Single and paired edits to a nanobody against a DUF2267 domain-containing protein from Nostocales

The surface covered by the binder was mostly the face of a helix, lined with small and aromatic side chains and edged by acidic and histidine residues, with a neighboring loop that added a greasy patch. It belonged to a DUF2267 domain-containing protein from Nostocales, and the binder was a nanobody. All structures and outcomes described here were computed, not measured in a laboratory.

Target sequence: MQYEEFITHVQSLALSDSRVEAERATRATLETIQERIPAEEVQALAEQLPGEIRNYLETSQGQPGQIFNLQEFINRTSQKENIEPTTAAIHVRAVFAVLQNAVVPEKFASFHAYFSHDYEELFTSASSSEVST

Starting nanobody: EVQLVESGGGLVQAGGSLRLSCAASGFTSSDRSTTWYRQAPGKEREWVAAIYPSGSTAYADSVKGRFTISRDNSKNTVYLQMNSLKPEDTAVYYCNVIELPPGEIPRKYWGQGTQVTVSS

Co-folded model of the target and the binder:
Amino acid sequence: MQYEEFITHVQSLALSDSRVEAERATRATLETIQERIPAEEVQALAEQLPGEIRNYLETSQGQPGQIFNLQEFINRTSQKENIEPTTAAIHVRAVFAVLQNAVVPEKFASFHAYFSHDYEELFTSASSSEVST
Amino acid sequence: EVQLVESGGGLVQAGGSLRLSCAASGFTSSDRSTTWYRQAPGKEREWVAAIYPSGSTAYADSVKGRFTISRDNSKNTVYLQMNSLKPEDTAVYYCNVIELPPGEIPRKYWGQGTQVTVSS
């Protein structure tokens, strides 16, 4: 999956008319991910992503490996976007859904295993399991 | 104390079936992701399948349609049902869990492994 396709999917799932908003949402969510998982897992995830998306993880200056709950994840993303937490929650869900499709199953499974049960709403995509024509 | 014990391995003919078990103690299996890996001699450890707290599952392409991961919460046990086994499925199979203690570094726990041998 290339950068343009990644951002287009984020924009669609976030129900956003702004590509700039989708890019900002992607950056902020990935920077929060960089803080939330161990440094070696950040590197493994980054290797699966297109160069511009990968750069959001690799250039982030946060401390990796912090264990915090979903609400704090959303709050940190909200602060990085300068946007209300309710909207940031929509953006976080969109970015996680696109990541699931952009990353090979083994690497996404490894990533998923670092999140506690309260994060499961981000990994249980209703659109992927229930959508049929 | 977190412990994982694999069982159910053995020798089976090609086309046969086995069911592996990963019995957990010291934590509730449904609160964590459980992952099966396998390692053949002289090869890197290979990811096989995972089951998540939601009950959703993921499979490697090489086993999709032949293997099924499941969980029995009453027994605190994760299963790997392996059907249509091939000689290339021969490996030691391990289950893995990551413990996520608040304010601490995540910890990986592995079982001892169970040998699966598929003869032609």
């Amino acid at each position: 999956m290339q950068y343009e396709e990644f951002i287009t999917h984020v924009q669609s799932l976030a129900l956003s008319d702004s590509r700039v908003e989708a890019e900002r949402a992607t950056r902020a969510t990935l920077e929060t991910i960089q803080e939330r998982i161990p440094a070696e897992e950040v590197q493994a995830l980054a290797e699966q992503l297109p160069g511009e998306i990968r750069n959001y993880l690799e250039t982030s200056q946060g401390q990796p490996g912090q264990i915090f709950n979903l609400q704090e994840f959303i709050n940190r993303t909200s602060q990085k976007e300068n946007i209300e937490p309710t909207t940031a929650a929509i953006h976080v869900r969109a970015v996680f859904a696109v990541l699931q499709n952009a990353v090979v199953p083994e690497k996404f499974a490894s990533f998923h295993a670092y999140f506690s049960h309260d994060y499961e709403e981000l990994f249980t995509s209703a659109s992927s399991s229930e959508v049929s024509t | 104390e977190v412990q994982l014990v694999e069982s159910g391995g053995g020798l089976v003919q090609a086309g046969g079936s086995l069911r592996l078990s990963c019995a957990a103690s010291g934590f509730t299996s449904s609160d964590r992701s459980t992952t099966w890996y396998r390692q053949a001699p002289g090869k890197e450890r290979e990811w096989v399948a995972a089951i998540y707290p939601s009950g959703s599952t993921a499979y490697a392409d090489s086993v999709k349609g032949r293997f099924t991961i499941s969980r029995d919460n009453s027994k605190n046990t994760v299963y790997l049902q392996m059907n249509s086994l091939k000689p290339e499925d021969t490996a030691v199979y391990y289950c893995n869990v990551i413990e996520l203690p608040p304010g601490e570094i995540p910890r990986k726990y592995w079982g001892q492994g169970t040998q699966v041998t598929v003869s032609s």

In the starting model, three parts of the nanobody met this surface. Framework residue Trp47 and CDR2 residue Tyr52 lay over the target's Ala109, with Tyr52 also reaching the target's His112. At the tip of CDR2, Pro53 and Ser54 sat by the target's His117 and Glu120. Ser33 in CDR1 and Ile98 in CDR3 shared the target's Ala113, while Leu100 and Pro106, also in CDR3, flanked the target's Tyr114. Each trial below was compared with the running best, the strongest predicted design up to that point.

Trial 1 made the edit A58S, and predicted binding was stronger, so the edit was carried forward. Position 58, at the end of CDR2, had made no steady contact with the target. The new serine only grazed the target's Ala109. So light a touch does not account for the gain, and the contacts leave it unexplained.

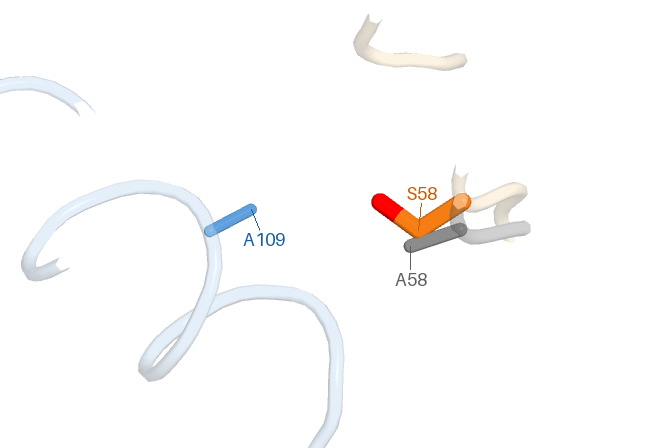
Close-up of A58S, with the old side chain in gray, the new one in orange and the target's Ala109 in blue. These views use one predicted model apiece and draw its polar contacts as dashes; the description keeps to bonds found in a majority of the models.

Trial 2 combined Y52F + P102E, and computed binding went up by a large margin; both edits were kept. In CDR2, Phe52 held the same contacts as Tyr52, against the target's Ala109 and His112. In CDR3, residue 102 brushed the target's Ile67 before and after. Losing the tyrosine's hydroxyl may have suited a largely nonpolar contact, but the pair was tested together and the gain cannot be assigned to either edit.

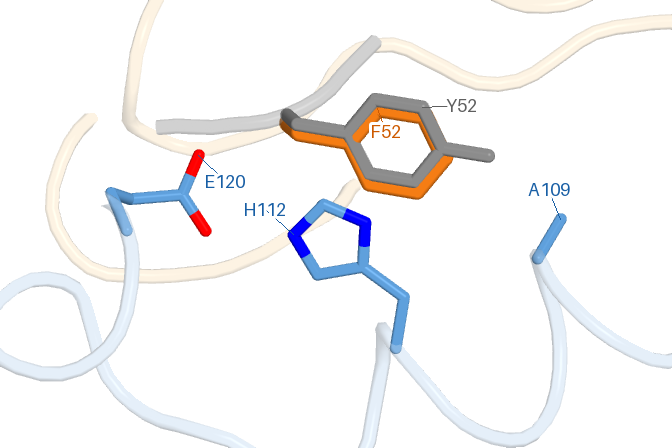
Close-up of Y52F beside the target's Ala109, His112 and Glu120.

Trial 3 tried I98V, which left predicted binding about the same, and the running best stood. Val98 in CDR3 still rested on the target's Ala113 and Tyr114, as Ile98 had. Nearby, the binder's Leu100 lost its contact with the target's Ile67. Valine is only slightly smaller than isoleucine and equally nonpolar, which probably explains why so little changed.

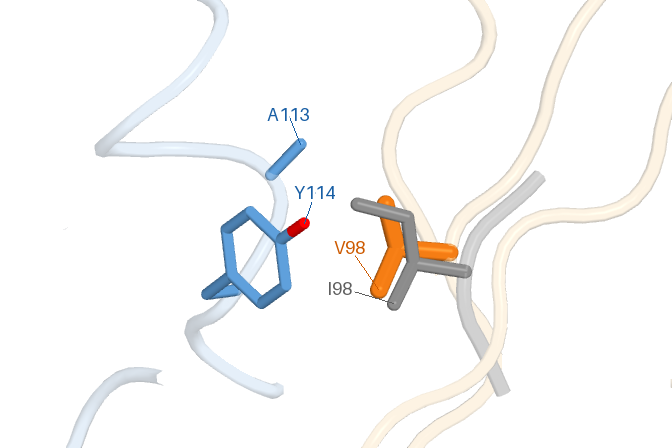
Close-up of I98V beside the target's Ala113 and Tyr114.

Trial 4 introduced F52G, and predicted binding was far weaker; the edit was dropped. Phe52 had covered the target's Ala109 and His112 from CDR2. Glycine has no side chain to do that, and the model no longer placed the binder reliably. The likely reason is the loss of the aromatic ring from the middle of the contact.

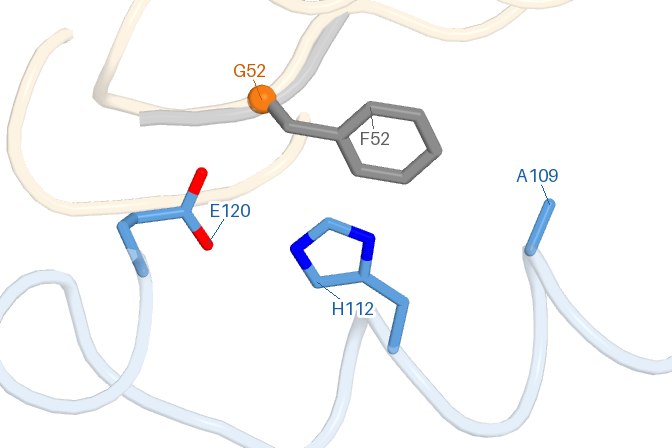
Close-up of F52G, the variant laid onto the earlier design's pose, with the target's Ala109, His112 and Glu120.

Trial 5 paired S54N + I98Y, and computed binding fell sharply, so neither edit was kept. Ser54 in CDR2 had made two hydrogen bonds to the target's Glu120, one from its backbone and one from its side chain, while Ile98 in CDR3 had sat against the target's Ala113 and Tyr114. Neither replacement was placed with confidence. Both side chains were larger than those they replaced, which may have crowded the interface, but the trial does not show which edit did the harm.

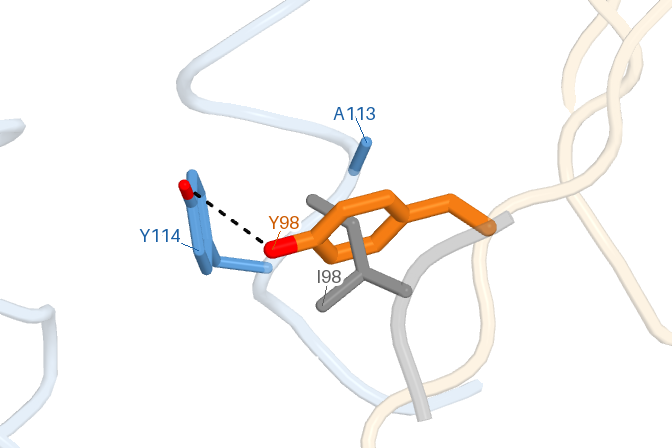
Close-up of I98Y beside the target's Ala113 and Tyr114.

Trial 6 joined S56Y + E102Q, with predicted binding far weaker as the result; the running best was unchanged. Ser56 in CDR2 had made no steady contact, whereas Tyr56 leaned on the target's Ala126 and Ser127. In CDR3, Gln102 skimmed the target's Ile67, Phe68 and Asn69, where Glu102 had grazed Ile67 alone. The added contacts do not explain the loss, and the two edits were not separated.

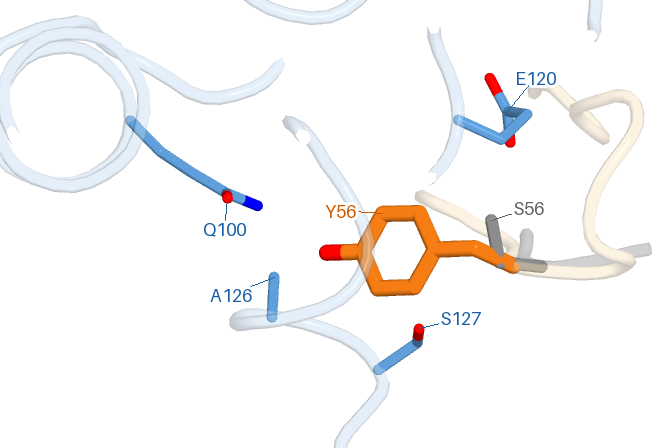
Close-up of S56Y beside the target's Gln100, Glu120, Ala126 and Ser127.

Trial 7 brought in S33D + S54K, and computed binding went down steeply, so both were set aside. Ser33 in CDR1 had touched the target's Ala113, and Ser54 in CDR2 had held its hydrogen bonds to the target's Glu120. The modelled positions of both new residues were unreliable. Asp33 would have put a negative charge against a nonpolar alanine, a plausible source of trouble, though Lys54 could equally have been at fault.

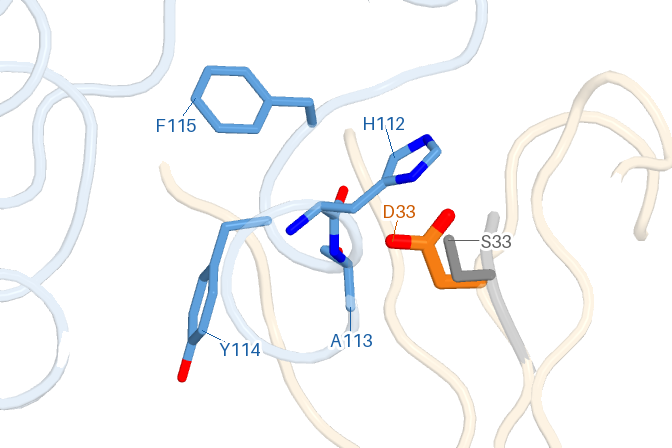
Close-up of S33D, the variant laid onto the earlier design's pose, with the target's His112, Ala113, Tyr114 and Phe115.

Trial 8 tested G103N; predicted binding was weaker, and glycine stayed. Gly103 in CDR3 had made slight contact with the target's Ile67, and Asn103 did no more. The listed contacts therefore offer no explanation. One possibility is that a polar side chain was simply unwelcome beside the nonpolar Ile67.

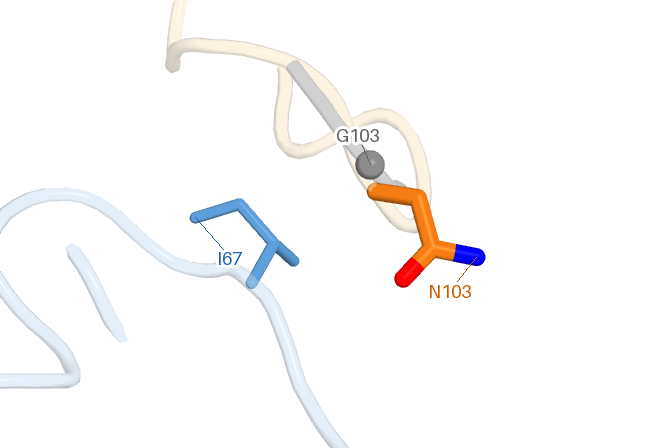
Close-up of G103N beside the target's Ile67.

Trial 9 made P106L, and computed binding dropped by a large margin, leaving the running best in place. Pro106, late in CDR3, had nestled among the target's Pro38, Ile67 and Tyr114. With Leu106 the model gave no dependable arrangement. Leucine is as nonpolar as proline but bulkier, so lack of room is a reasonable suspicion.

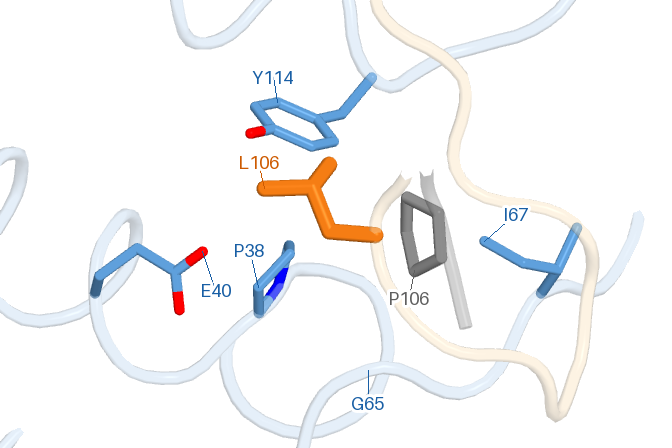
Close-up of P106L, the variant laid onto the earlier design's pose, with the target's Pro38, Glu40, Gly65, Ile67 and Tyr114.

Trial 10 put L100I into CDR3, and predicted binding was weaker; the edit was not adopted. Leu100 had spanned the target's Ile67, Tyr114, Phe115 and Ser116. Ile100 kept the first three and lost Ser116. The two side chains are equally greasy and equal in size, so their different branching probably mattered here.

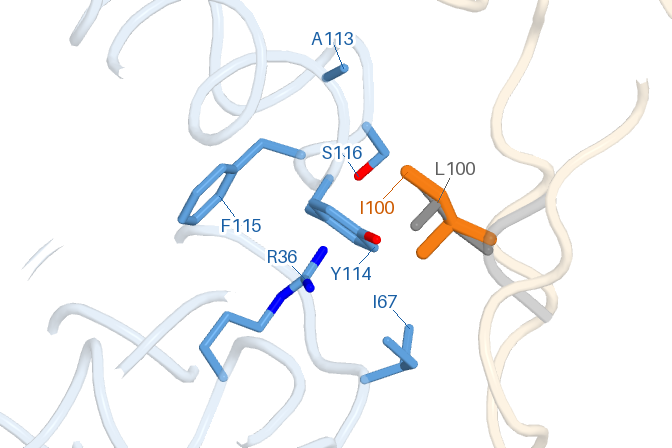
Close-up of L100I beside the target's Arg36, Ile67, Ala113, Tyr114, Phe115 and Ser116.

Trial 11 combined S33V + F52L, and the outcome was far weaker computed binding, so the pair was rejected. Ser33 had touched the target's Ala113, and Phe52 had covered the target's Ala109 and His112. Neither new side chain was confidently placed. Leucine is nonpolar but lacks phenylalanine's flat ring, which may have counted against it; the share due to Val33 is unknown.

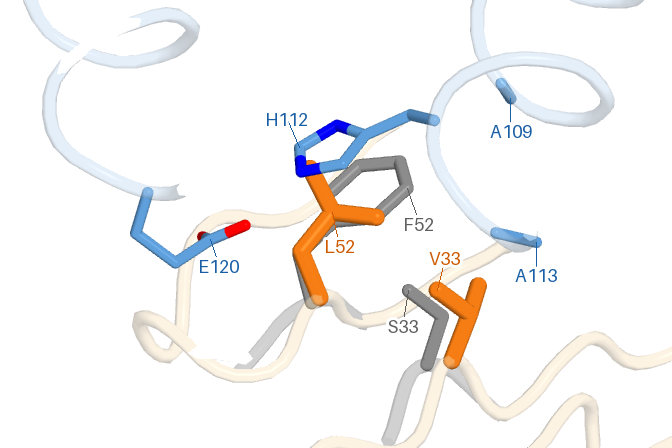
Close-up of S33V and F52L, the variant laid onto the earlier design's pose, with the target's Ala109, His112, Ala113 and Glu120.

Trial 12 tried L100R, and predicted binding was much weaker, so leucine remained. The edit replaced the nonpolar side chain that had bridged the target's Ile67, Tyr114, Phe115 and Ser116 with a long, positively charged one. No trustworthy pose resulted. Placing a charge among mostly nonpolar and aromatic neighbors is the probable cause.

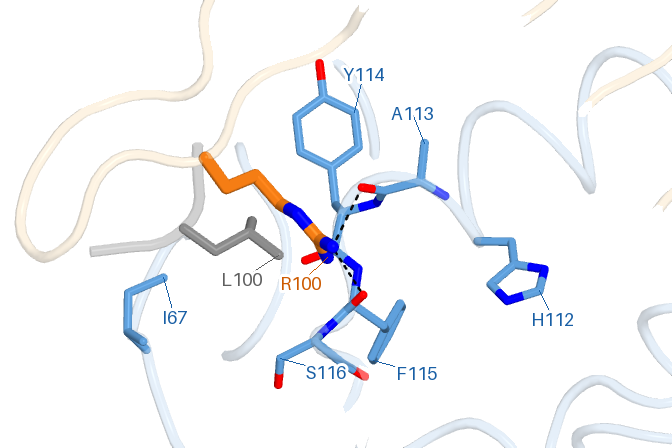
Close-up of L100R beside the target's Ile67, His112, Ala113, Tyr114, Phe115 and Ser116.

Trial 13 made P106A, and computed binding went up; alanine was carried forward. Ala106 gave up the contacts with the target's Pro38 and Ile67 and kept only Tyr114. Meanwhile, the binder's Gly103 and Glu104 each gained a backbone-to-backbone hydrogen bond with the target's Ile67. The smaller side chain may have let CDR3 settle closer to that loop.

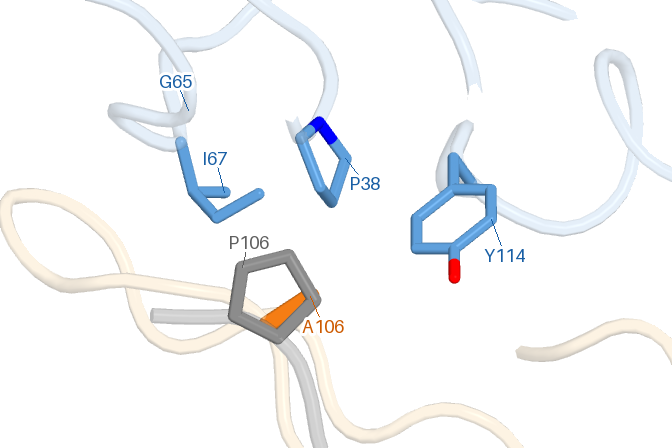
Close-up of P106A beside the target's Pro38, Gly65, Ile67 and Tyr114.

Trial 14 tested L100M, with predicted binding practically unchanged, so the running best was retained. Met100 met the same four target residues as Leu100: Ile67, Tyr114, Phe115 and Ser116. The binder's Glu104 lost its backbone hydrogen bond with Ile67. Methionine, also nonpolar and of similar size, seems to have been a fair substitute.

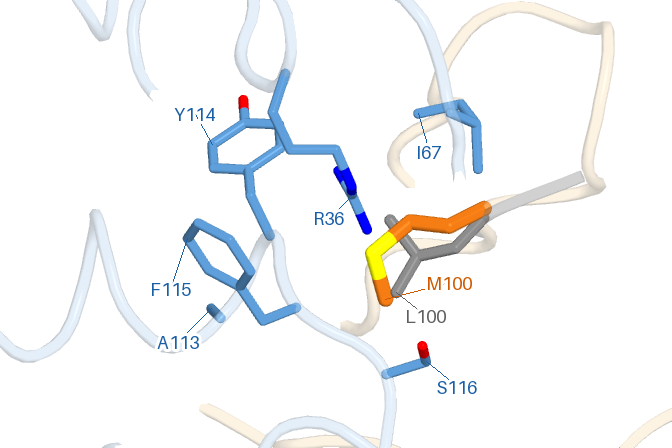
Close-up of L100M beside the target's Arg36, Ile67, Ala113, Tyr114, Phe115 and Ser116.

Trial 15 made D31E in CDR1, and computed binding held level; the edit was not taken up. Asp31 had lightly touched the target's Ser116 and His117, while the longer Glu31 rested more firmly on His117. The charge was the same in both, which may be why the firmer contact brought no predicted gain.

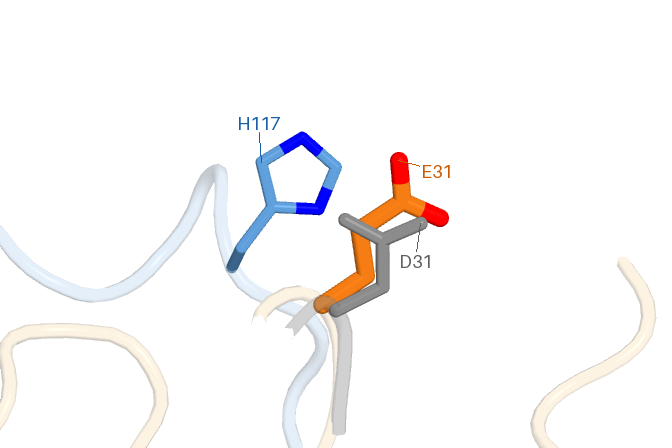
Close-up of D31E beside the target's His117.

Trial 16 introduced I98W, and predicted binding was far weaker, so isoleucine stayed. Ile98 had fitted against the target's Ala113 and Tyr114. With the much larger tryptophan, the model found no reliable placement. Size is the likely problem, since the slightly smaller valine had been tolerated at this position.

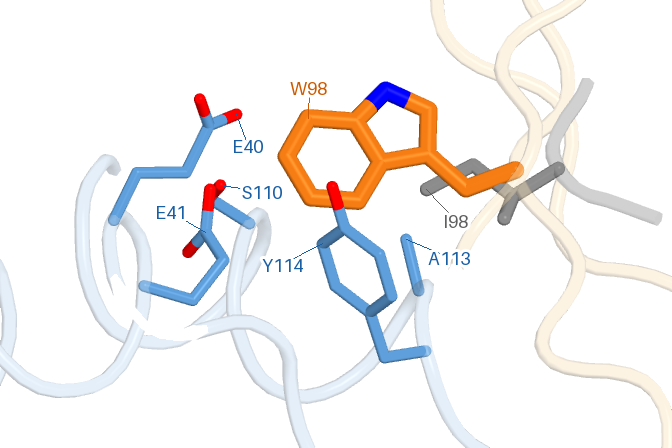
Close-up of I98W, the variant laid onto the earlier design's pose, with the target's Glu40, Glu41, Ser110, Ala113 and Tyr114.

Trial 17 tried E102P, returning CDR3 to its starting residue there, and computed binding was about the same; the running best was kept. Glu102 had skimmed the target's Ile67, Phe68 and Asn69, whereas Pro102 grazed only Ile67. The backbone hydrogen bond between the binder's Glu104 and Ile67 also disappeared. Contacts this slight probably contributed little.

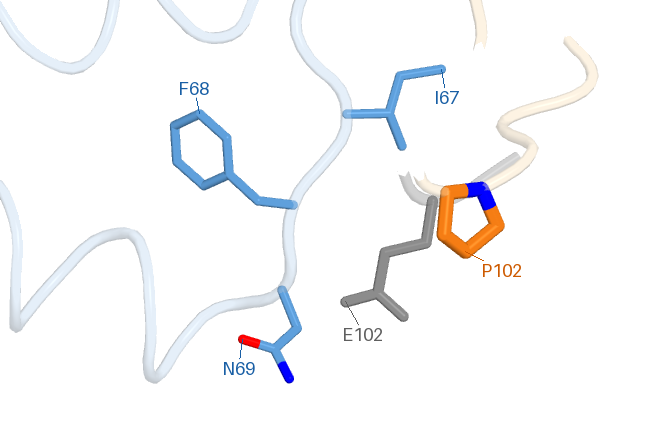
Close-up of E102P beside the target's Ile67, Phe68 and Asn69.

The overall best was the design from trial 13, which carried Y52F, A58S, P102E and P106A. Its predicted binding was far stronger than that of the starting nanobody, and its interface was modelled with confidence.

Final nanobody: EVQLVESGGGLVQAGGSLRLSCAASGFTSSDRSTTWYRQAPGKEREWVAAIFPSGSTSYADSVKGRFTISRDNSKNTVYLQMNSLKPEDTAVYYCNVIELPEGEIARKYWGQGTQVTVSS

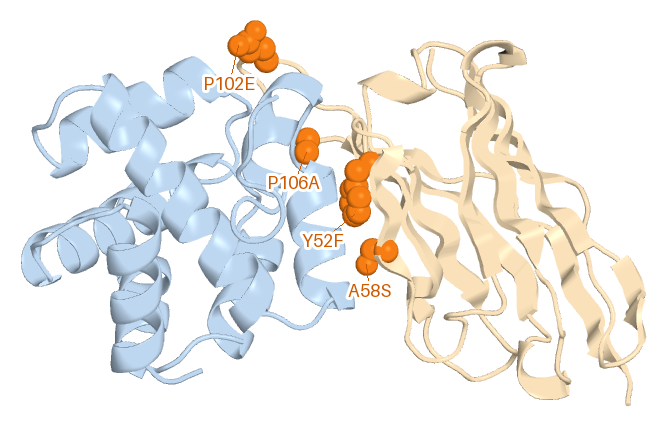
The whole final complex, with the target in pale blue, the binder in pale orange and the side chains that differ from the start as orange spheres.

Taken together, the predictions favor a binder that sets a flat aromatic ring at position 52 over the target's Ala109 and His112. Phenylalanine was in the best design, and glycine alone was very costly; leucine also failed, though alongside S33V. The return to Pro102 changed little, which hints that Y52F supplied most of the gain in trial 2, although by then the background had changed.

Position 98 wants a mid-sized nonpolar side chain against the target's Ala113 and Tyr114. Isoleucine and valine served about equally, and tryptophan did not. Position 100 wants a flexible nonpolar chain, leucine or methionine, across the target's Ile67, Tyr114, Phe115 and Ser116; isoleucine was worse there, and arginine much worse. Position 106 favors something small beside the target's Tyr114, with alanine ahead of proline and leucine far behind.

Serine at position 54, bonded to the target's Glu120, and serine at position 33, beside Ala113, are best left alone. Every replacement tried at either failed, but always with a second edit, so the evidence is suggestive only. Glycine is favored at 103 and serine at 58, though the contacts explain neither preference. Positions 31 and 102 appear forgiving. What the predictions advise against most clearly is bulk at 98 or 106, charge at 100 and the loss of the ring at 52.